Biochemist: The target is MobA, a molybdopterin-guanine dinucleotide biosynthesis protein from Halorhodospira halochloris, with this sequence: MSACNRAKPITGVVLAGGKSSRMGTDKAALSWHGRPLLDHMMDKLKEAGIESRWVSGNSHNYPCFNDPTPFAGPGRAIASVLRRLPDDSYGLLAVPVDMPLLPVAALRRLIEYPSGAFFSGQPLPAFFPNHTPAPDLDSVYKIHADLDTRELELPDEWQFYMQNINTPEQWERLIKLTMEVT

The starting design is a 67-residue minibinder: MTYEEEAKAISEFHHQPFKESLKEIAKRAGGDEELASLATSNALLDRLEAMNKALKELRERFEREQQ

A model of the two together, with the target as the first chain:
């Protein structure tokens, strides 16, 4: 793989449309070691080389794809964003806001596949090609099937880090555990 | 073994694959994605906690040996 001067105008999106009632607050606004979780996840996109970075949902600090069907699930949100990609976008790299340990290397791996990719057992994070017509489907797995995206084997070393944080208790535990290592 | 070698061994041990795959966890939850996600996240947090404890004990042992 050559790292020569090719810029790929990939659109990155953090899926921040909160739907889990167990957290009790907007997950995007949770503090990750002194910074908003949304900012932390945007930094992962930046480190993966994604210059065009958006929120699916609402944000004061980033460009947004407002979700016309709030709480209809990530499939509807992704379908909506895919219909609105710029014509020159290479595709969409979509990341859930609630995966604070997500490795940047996993994001870099996904964008190596022009036809799109996801990891086995997890429909997100994922890369989706900019396809015309864009899929109009209500599930991330249906979108993967429609676009024939590549299902990658999840490397053992990443399984540990590919977790959603769904409760305040899990959040508090994770913050404590990631501070103690340092 | 050096501190760095022991720390690497501890990290490698705690990053071993889960014996039960994410697909198997989801199946046992009966398709309840939230229950499957909770179980997965708790298992990973348990492993992170165990790794942190082992690394802390290692650091404390090496600090005592430097005294």
């Amino acid at each position: 793989m050559s790292a020569c001067n090719r810029a790929k105008p990939i659109t990155g999106v953090v899926l921040a449309g909160g739907k889990s009632s167990r957290m009790g607050t907007d997950k995007a606004a949770l503090s990750w070691h002194g910074r908003p979780l949304l900012d932390h996840m945007m930094d992962k996109l930046k480190e993966a080389g994604i210059e065009s970075r958006w929120v699916s949902g609402n944000s004061h600090n980033y460009p947004c794809f407002n979700d016309p069907t709030p709480f209809a699930g990530p499939g509807r949100a992704i379908a909506s964003v895919l219909r609105r990609l710029p014509d020159d976008s290479y595709g969409l790299l979509a990341v859930p806001v609630d995966m604070p340990l997500l490795p940047v290397a996993a994001l870099r791996r996904l964008i190596e596949y022009p036809s799109g990719a996801f990891f086995s057992g997890q429909p997100l994070p994922a890369f989706f090609p900019n396809h015309t017509p864009a899929p109009d489907l209500d599930s991330v797995y249906k979108i993967h099937a429609d676009l024939d995206t590549r299902e990658l084997e999840l490397p053992d070393e990443w399984q540990f880090y590919m977790q959603n944080i769904n409760t305040p208790e899990q959040w508090e535990r994770l913050i404590k555990l990631t501070m103690e290592v340092t | 073994m050096t501190y760095e070698e022991e720390a690497k061994a501890i990290s490698e041990f705690h990053h071993q694959p889960f014996k039960e795959s994410l697909k198997e966890i989801a199946k046992r939850a009966g398709g309840d994605e939230e229950l499957a996600s909770l179980a997965t996240s708790n298992a990973l947090l348990d492993r992170l906690e165990a790794m942190n404890k082992a690394l802390k004990e290692l650091r404390e042992r090496f600090e005592r040996e430097q005294q």

How does it sit on the target?

Structural biologist: It uses two helices. From the first, His15, Pro17 and Phe18 meet the target's stretch from Asp156 to Tyr161. The second runs past the target's Phe160, along its loop around Asn164 and onto the helix bearing Gln170, Arg173, Leu174 and Leu177. The binder's Glu34 also pairs with the target's Arg22. All structures and binding outcomes here come from computation, with nothing measured.

Biochemist: Each round is compared with the best design so far. What does Glu49Met do?

Structural biologist: Glu49, on the binder's second helix, forms a salt bridge with the target's Arg173 and rests against Leu177. The mutation is predicted to weaken binding, so it is dropped. No reliable pose emerges. Methionine could offer a nonpolar contact, but it cannot pair with arginine, so the lost charge is the likely cost.

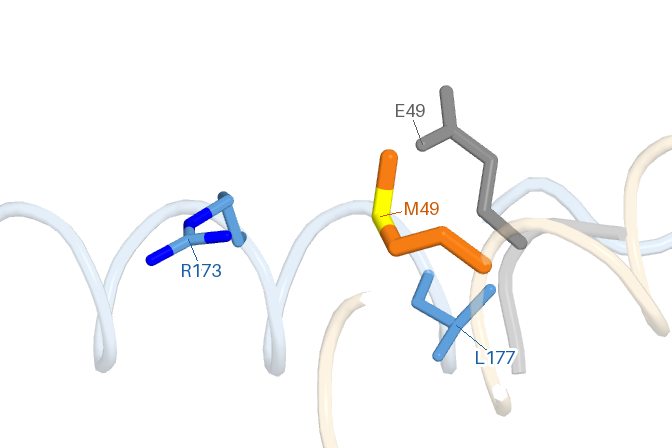
Glu49Met beside the target's Arg173 and Leu177, with the old side chain in gray, the new one in orange and target residues in blue. In every panel, a dashed line is a polar contact in that particular model; the discussion ignores those that don't recur across predictions.

Biochemist: What about Leu45Val, a turn earlier on that helix?

Structural biologist: Leu45 nestles among the target's Gln170, Arg173 and Leu174. Valine is computed to be unfavorable, and leucine stays. The model cannot place the variant with confidence. Valine is shorter and branches next to the backbone, so it probably fits this patch less well.

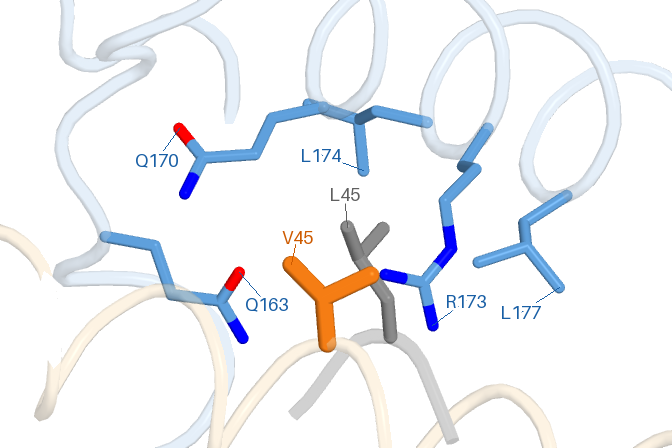
Leu45Val with the target's Gln170, Arg173, Leu174 and Leu177.

Biochemist: And Gln16Ala, in the first helix?

Structural biologist: Gln16 has no steady contact with the target. The mutation is expected to enhance affinity, giving a new best design so far. Alanine makes no steady contact either, but the binder's Phe18 now reaches the target's Gln163, and the backbone of the binder's Ser37 hydrogen-bonds to Asn166. The effect seems indirect, perhaps a small change in how the helix settles.

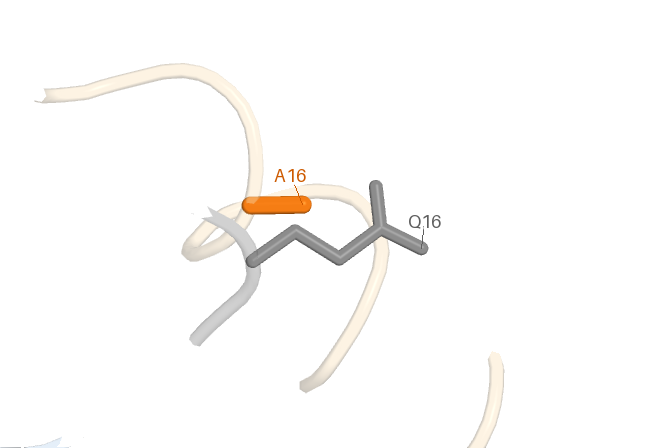
Gln16Ala, with no target residue close enough to be drawn.

Biochemist: With Ala16 in place, how does Ser41His fare?

Structural biologist: Ser41, on the second helix, hydrogen-bonds to the target's Asn164 backbone and to Asn166. Histidine is predicted to weaken binding greatly and is set aside. There is no dependable pose to inspect, but a bulky ring probably cannot reproduce the bonds of a small hydroxyl so close to the loop.

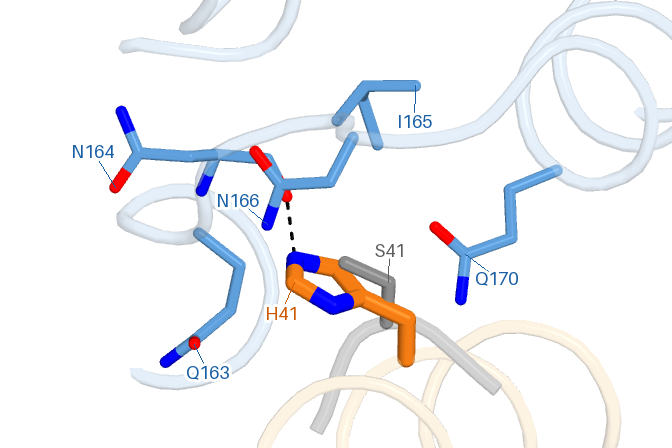
Ser41His beside the target's loop from Gln163 to Asn166, and Gln170.

Biochemist: Leu48Ile changes shape without changing size. What happens?

Structural biologist: The binder's Leu48 touches both Phe160 and Leu177 of the target. The swap is expected to reduce affinity and is not kept. Isoleucine holds on to Leu177 but loses Phe160. The binder's Leu44 picks up the target's Leu101, while its His15 comes away from Phe160 and the contacts gained with Ala16 disappear. Moving the branch apparently shifts the fit of both helices.

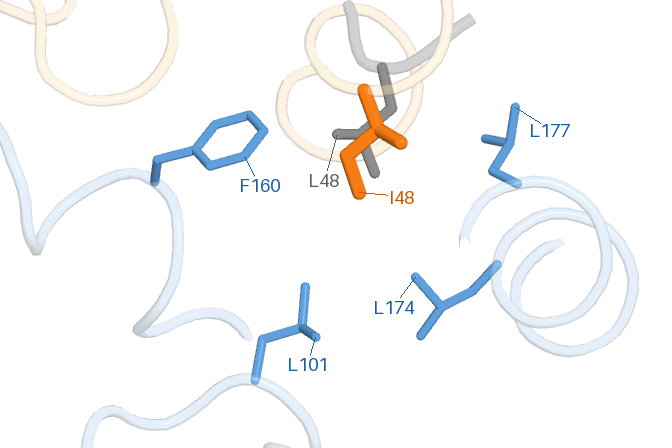
Leu48Ile among the target's Leu101, Phe160, Leu174 and Leu177.

Biochemist: What about Leu45Thr together with Glu49Asp?

Structural biologist: In the best design so far, Leu45 contacts the target's Gln170, Arg173, Leu174 and Leu177, while Glu49 pairs with Arg173 and leans on Leu177. This combination is computed to be strongly unfavorable, and both mutations are discarded. No convincing pose remains. Threonine brings a short polar group to a leucine's place, and aspartate keeps the charge with less reach. Either or both could be responsible.

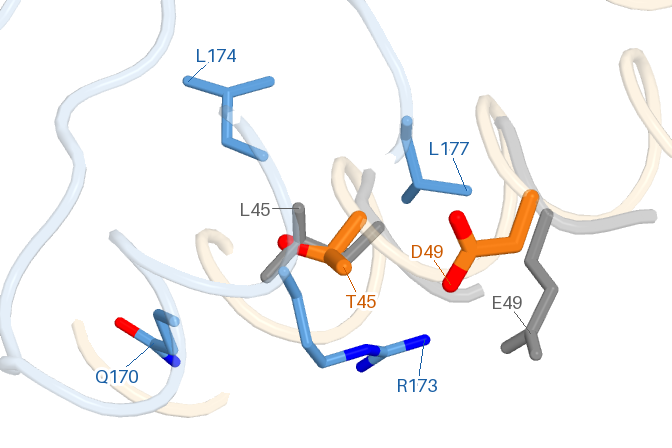
Leu45Thr and Glu49Asp laid onto the earlier design's pose, with the target's Gln170, Arg173, Leu174 and Leu177.

Biochemist: How about Lys19Arg with Leu48Trp, one on each helix?

Structural biologist: Lys19 hydrogen-bonds through its backbone to the target's Gln159, and Leu48 lies against Phe160 and Leu177. Together the mutations are predicted to weaken binding, so neither is carried forward. Arg19 forms a salt bridge with the target's Asp156, Trp48 adds Leu101 to the leucine's partners, and the binder's Leu44 reaches Gln159. However, the binder's Phe18 loses Phe160 and Gln163, and its Leu22 loses Gln159. The new contacts may come at the price of displacing the first helix, though I cannot assign that to one mutation.

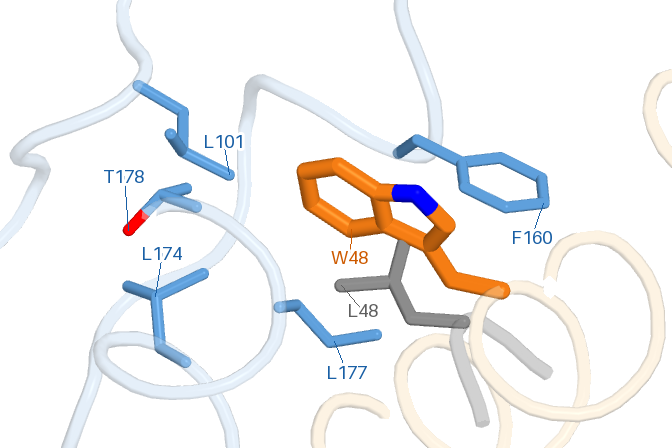
Leu48Trp with the target's Leu101, Phe160, Leu174, Leu177 and Thr178.

Biochemist: And an aromatic ring at position 45, Leu45Phe?

Structural biologist: Leu45 still sits against the target's helix from Gln170 to Leu177. Phenylalanine is expected to reduce affinity sharply, so leucine remains. The binder's placement becomes uncertain. With both a smaller and a larger hydrophobic residue faring worse, I infer that this spot selects for leucine's shape.

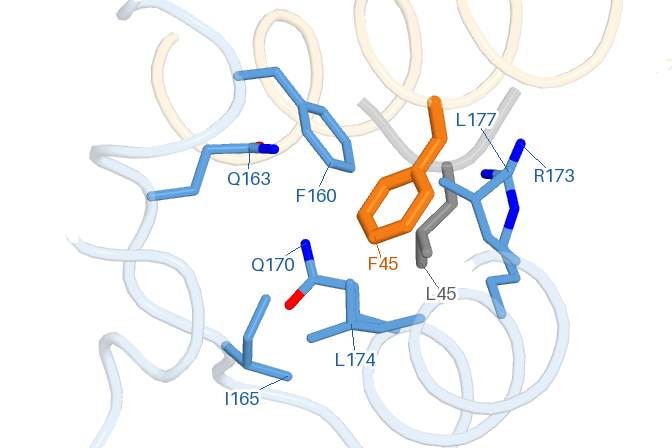
Leu45Phe with target residues including Gln170, Arg173, Leu174 and Leu177.

Biochemist: What comes of Phe18Tyr plus Leu48Phe?

Structural biologist: Phe18 covers the target's Gln159, Phe160 and Gln163, and Leu48 spans Phe160 and Leu177. The pair is computed to be highly unfavorable and is left behind. It yields no trustworthy pose. An added hydroxyl and a wider side chain might each disturb the packing around the target's Phe160, but this round cannot separate them.

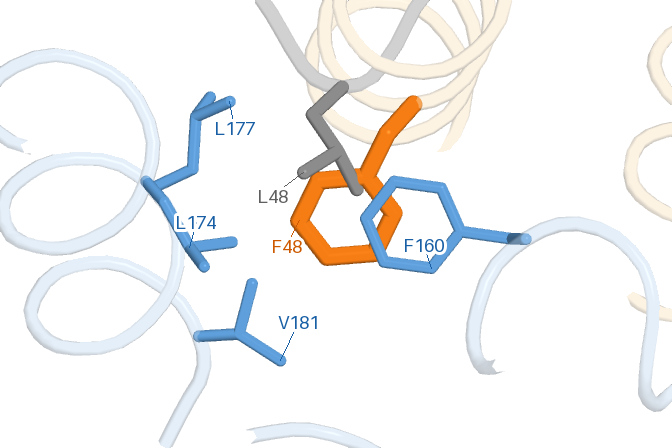
Leu48Phe near the target's Phe160, Leu174, Leu177 and Val181.

Biochemist: What does Arg47Ser do?

Structural biologist: Arg47, on the second helix, lies against the target's Phe160. Serine is predicted to strengthen binding substantially, and this becomes the best design so far. It touches the same Phe160, so the contacts do not explain the gain. Possibly the long, charged arginine is awkward to accommodate beside that ring.

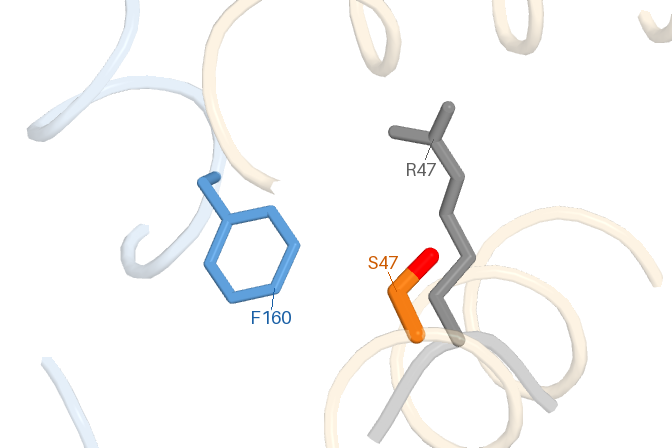
Arg47Ser beside the target's Phe160.

Biochemist: On that background, how do His15Phe and Asn52Leu fare together?

Structural biologist: His15 contacts the target's Glu157, Phe160 and Tyr161, with a hydrogen bond to Tyr161. Asn52, on the second helix, hydrogen-bonds to the backbone of the target's Leu177. The pair is expected to enhance affinity, and both are carried forward. Phe15 keeps the histidine's packing partners and adds Asp156, while Leu52 settles against Leu177. The binder's Met51 gains Phe160, though its Thr40 loses Gln163 and its Leu45 loses Leu177. Nonpolar packing seems to outweigh the lost hydrogen bonds, but neither mutation can be credited alone.

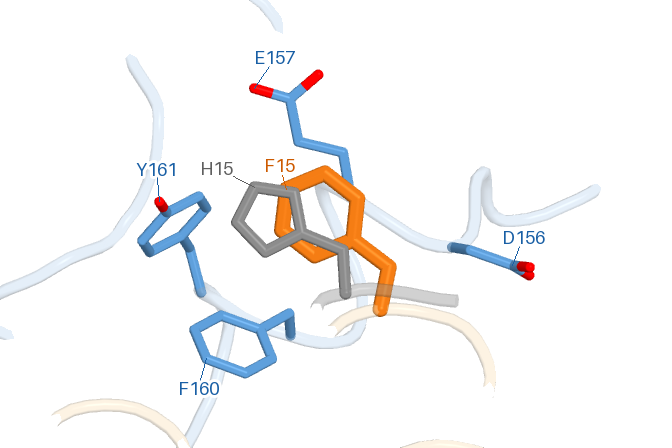
His15Phe with the target's Asp156, Glu157, Phe160 and Tyr161.

Biochemist: What about Ser41Ala?

Structural biologist: Ser41 still bonds to the target's Asn164 backbone and Asn166. A large loss of affinity is expected, so serine is retained. The variant has no well-defined pose. Alanine only removes the hydroxyl, so crowding cannot be the explanation here. Taken with histidine, it suggests that the loop needs a small hydrogen-bonding partner.

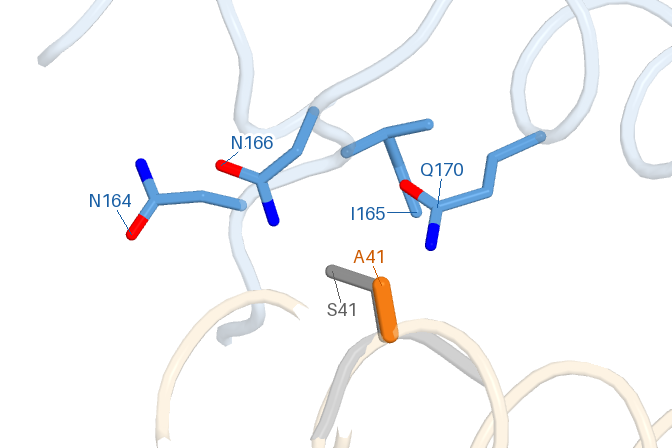
Ser41Ala laid onto the earlier design's pose, with the target's Asn164, Ile165, Asn166 and Gln170.

Biochemist: And Leu44Phe?

Structural biologist: The binder's Leu44 rests on the target's Phe160 and Gln163. Predicted binding is essentially unchanged, and the best design so far keeps its leucine. The ring preserves those contacts and extends to the target's Leu101 and Ile165. There appears to be room for it, but touching more residues brings no evident benefit.

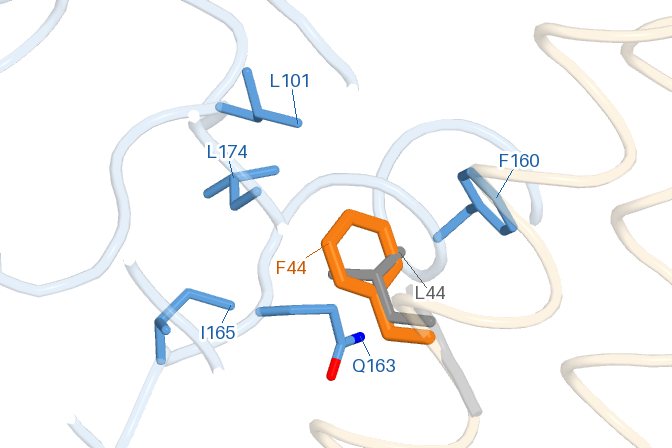
Leu44Phe among the target's Leu101, Phe160, Gln163, Ile165 and Leu174.

Biochemist: How does Phe18Leu turn out?

Structural biologist: Phe18 now sits against the target's Phe160 and Gln163. Leucine is predicted to weaken binding severely and is not adopted. The model finds no secure placement. Leucine is hydrophobic too, so the broad, flat ring probably matters. The tyrosine variant also fared poorly, though it carried a second mutation.

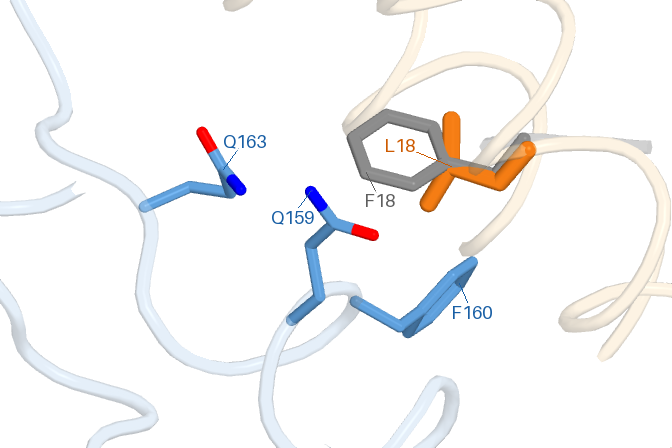
Phe18Leu laid onto the earlier design's pose, with the target's Gln159, Phe160 and Gln163.

Biochemist: What if Leu44Phe comes with Ser21Glu?

Structural biologist: Ser21, in the first helix, has no steady target contact, and Leu44 touches the target's Phe160 and Gln163. The combination is computed to be very unfavorable, and neither mutation is kept. No reliable pose is found. Since Leu44Phe alone is neutral, suspicion falls on Ser21Glu, by itself or in combination with the ring. The contacts do not reveal why.

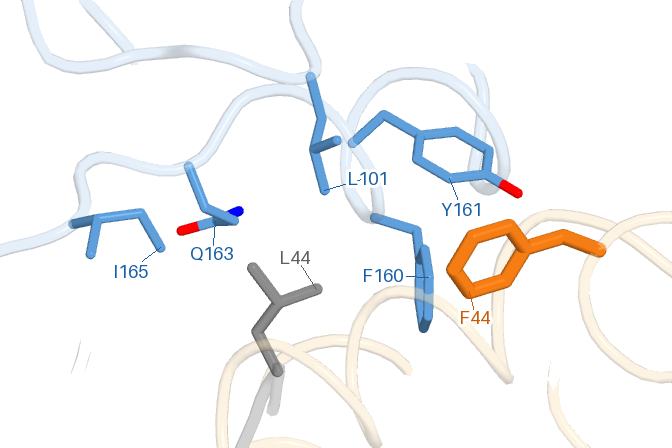
Leu44Phe laid onto the earlier design's pose, with the target's Leu101, Phe160, Tyr161, Gln163 and Ile165.

Biochemist: Which design is best overall?

Structural biologist: The one carrying His15Phe, Gln16Ala, Arg47Ser and Asn52Leu. It is predicted to bind much more strongly than the start, and its interface is modelled with confidence. Its sequence is: MTYEEEAKAISEFHFAPFKESLKEIAKRAGGDEELASLATSNALLDSLEAMLKALKELRERFEREQQ

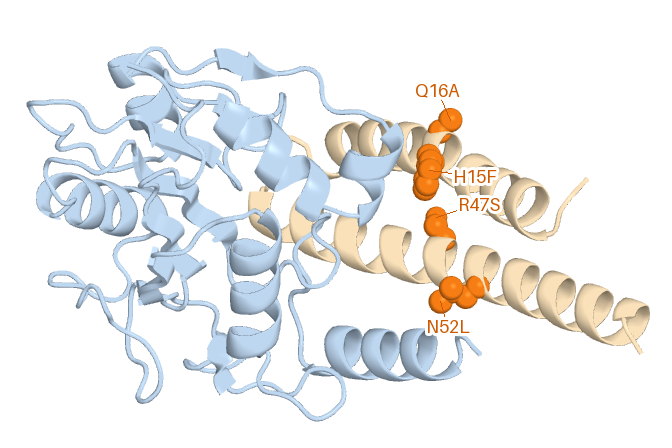
The whole final complex, with the target in pale blue, the binder in pale orange and the side chains that differ from the start as orange spheres.

Biochemist: So what does this target want from a binder?

Structural biologist: The predictions favor close, largely nonpolar packing around the target's Phe160 and Leu177, with well-placed polar contacts between them. On the binder, that means phenylalanine at 18, leucine at 45 and 48, and Phe15 with Leu52, which are supported only as a pair. Position 44 accepts leucine or phenylalanine. Serine is preferred to arginine at 47, and alanine to glutamine at 16.

The favored polar anchors are the binder's Ser41, against the target's Asn164 and Asn166, and its Glu49, against Arg173. The final model also has salt bridges from the binder's Lys19, Glu34 and Asp46 to the target's Asp156, Arg22 and Arg173, respectively, though their individual worth is untested.

The predictions argue against removing the hydroxyl at 41, the charge at 49 or the ring at 18, against reshaping the leucines at 45 and 48, and probably against glutamate at 21. Here they favor side chains that fit precisely, and extra bulk or extra contacts are no guarantee of a gain.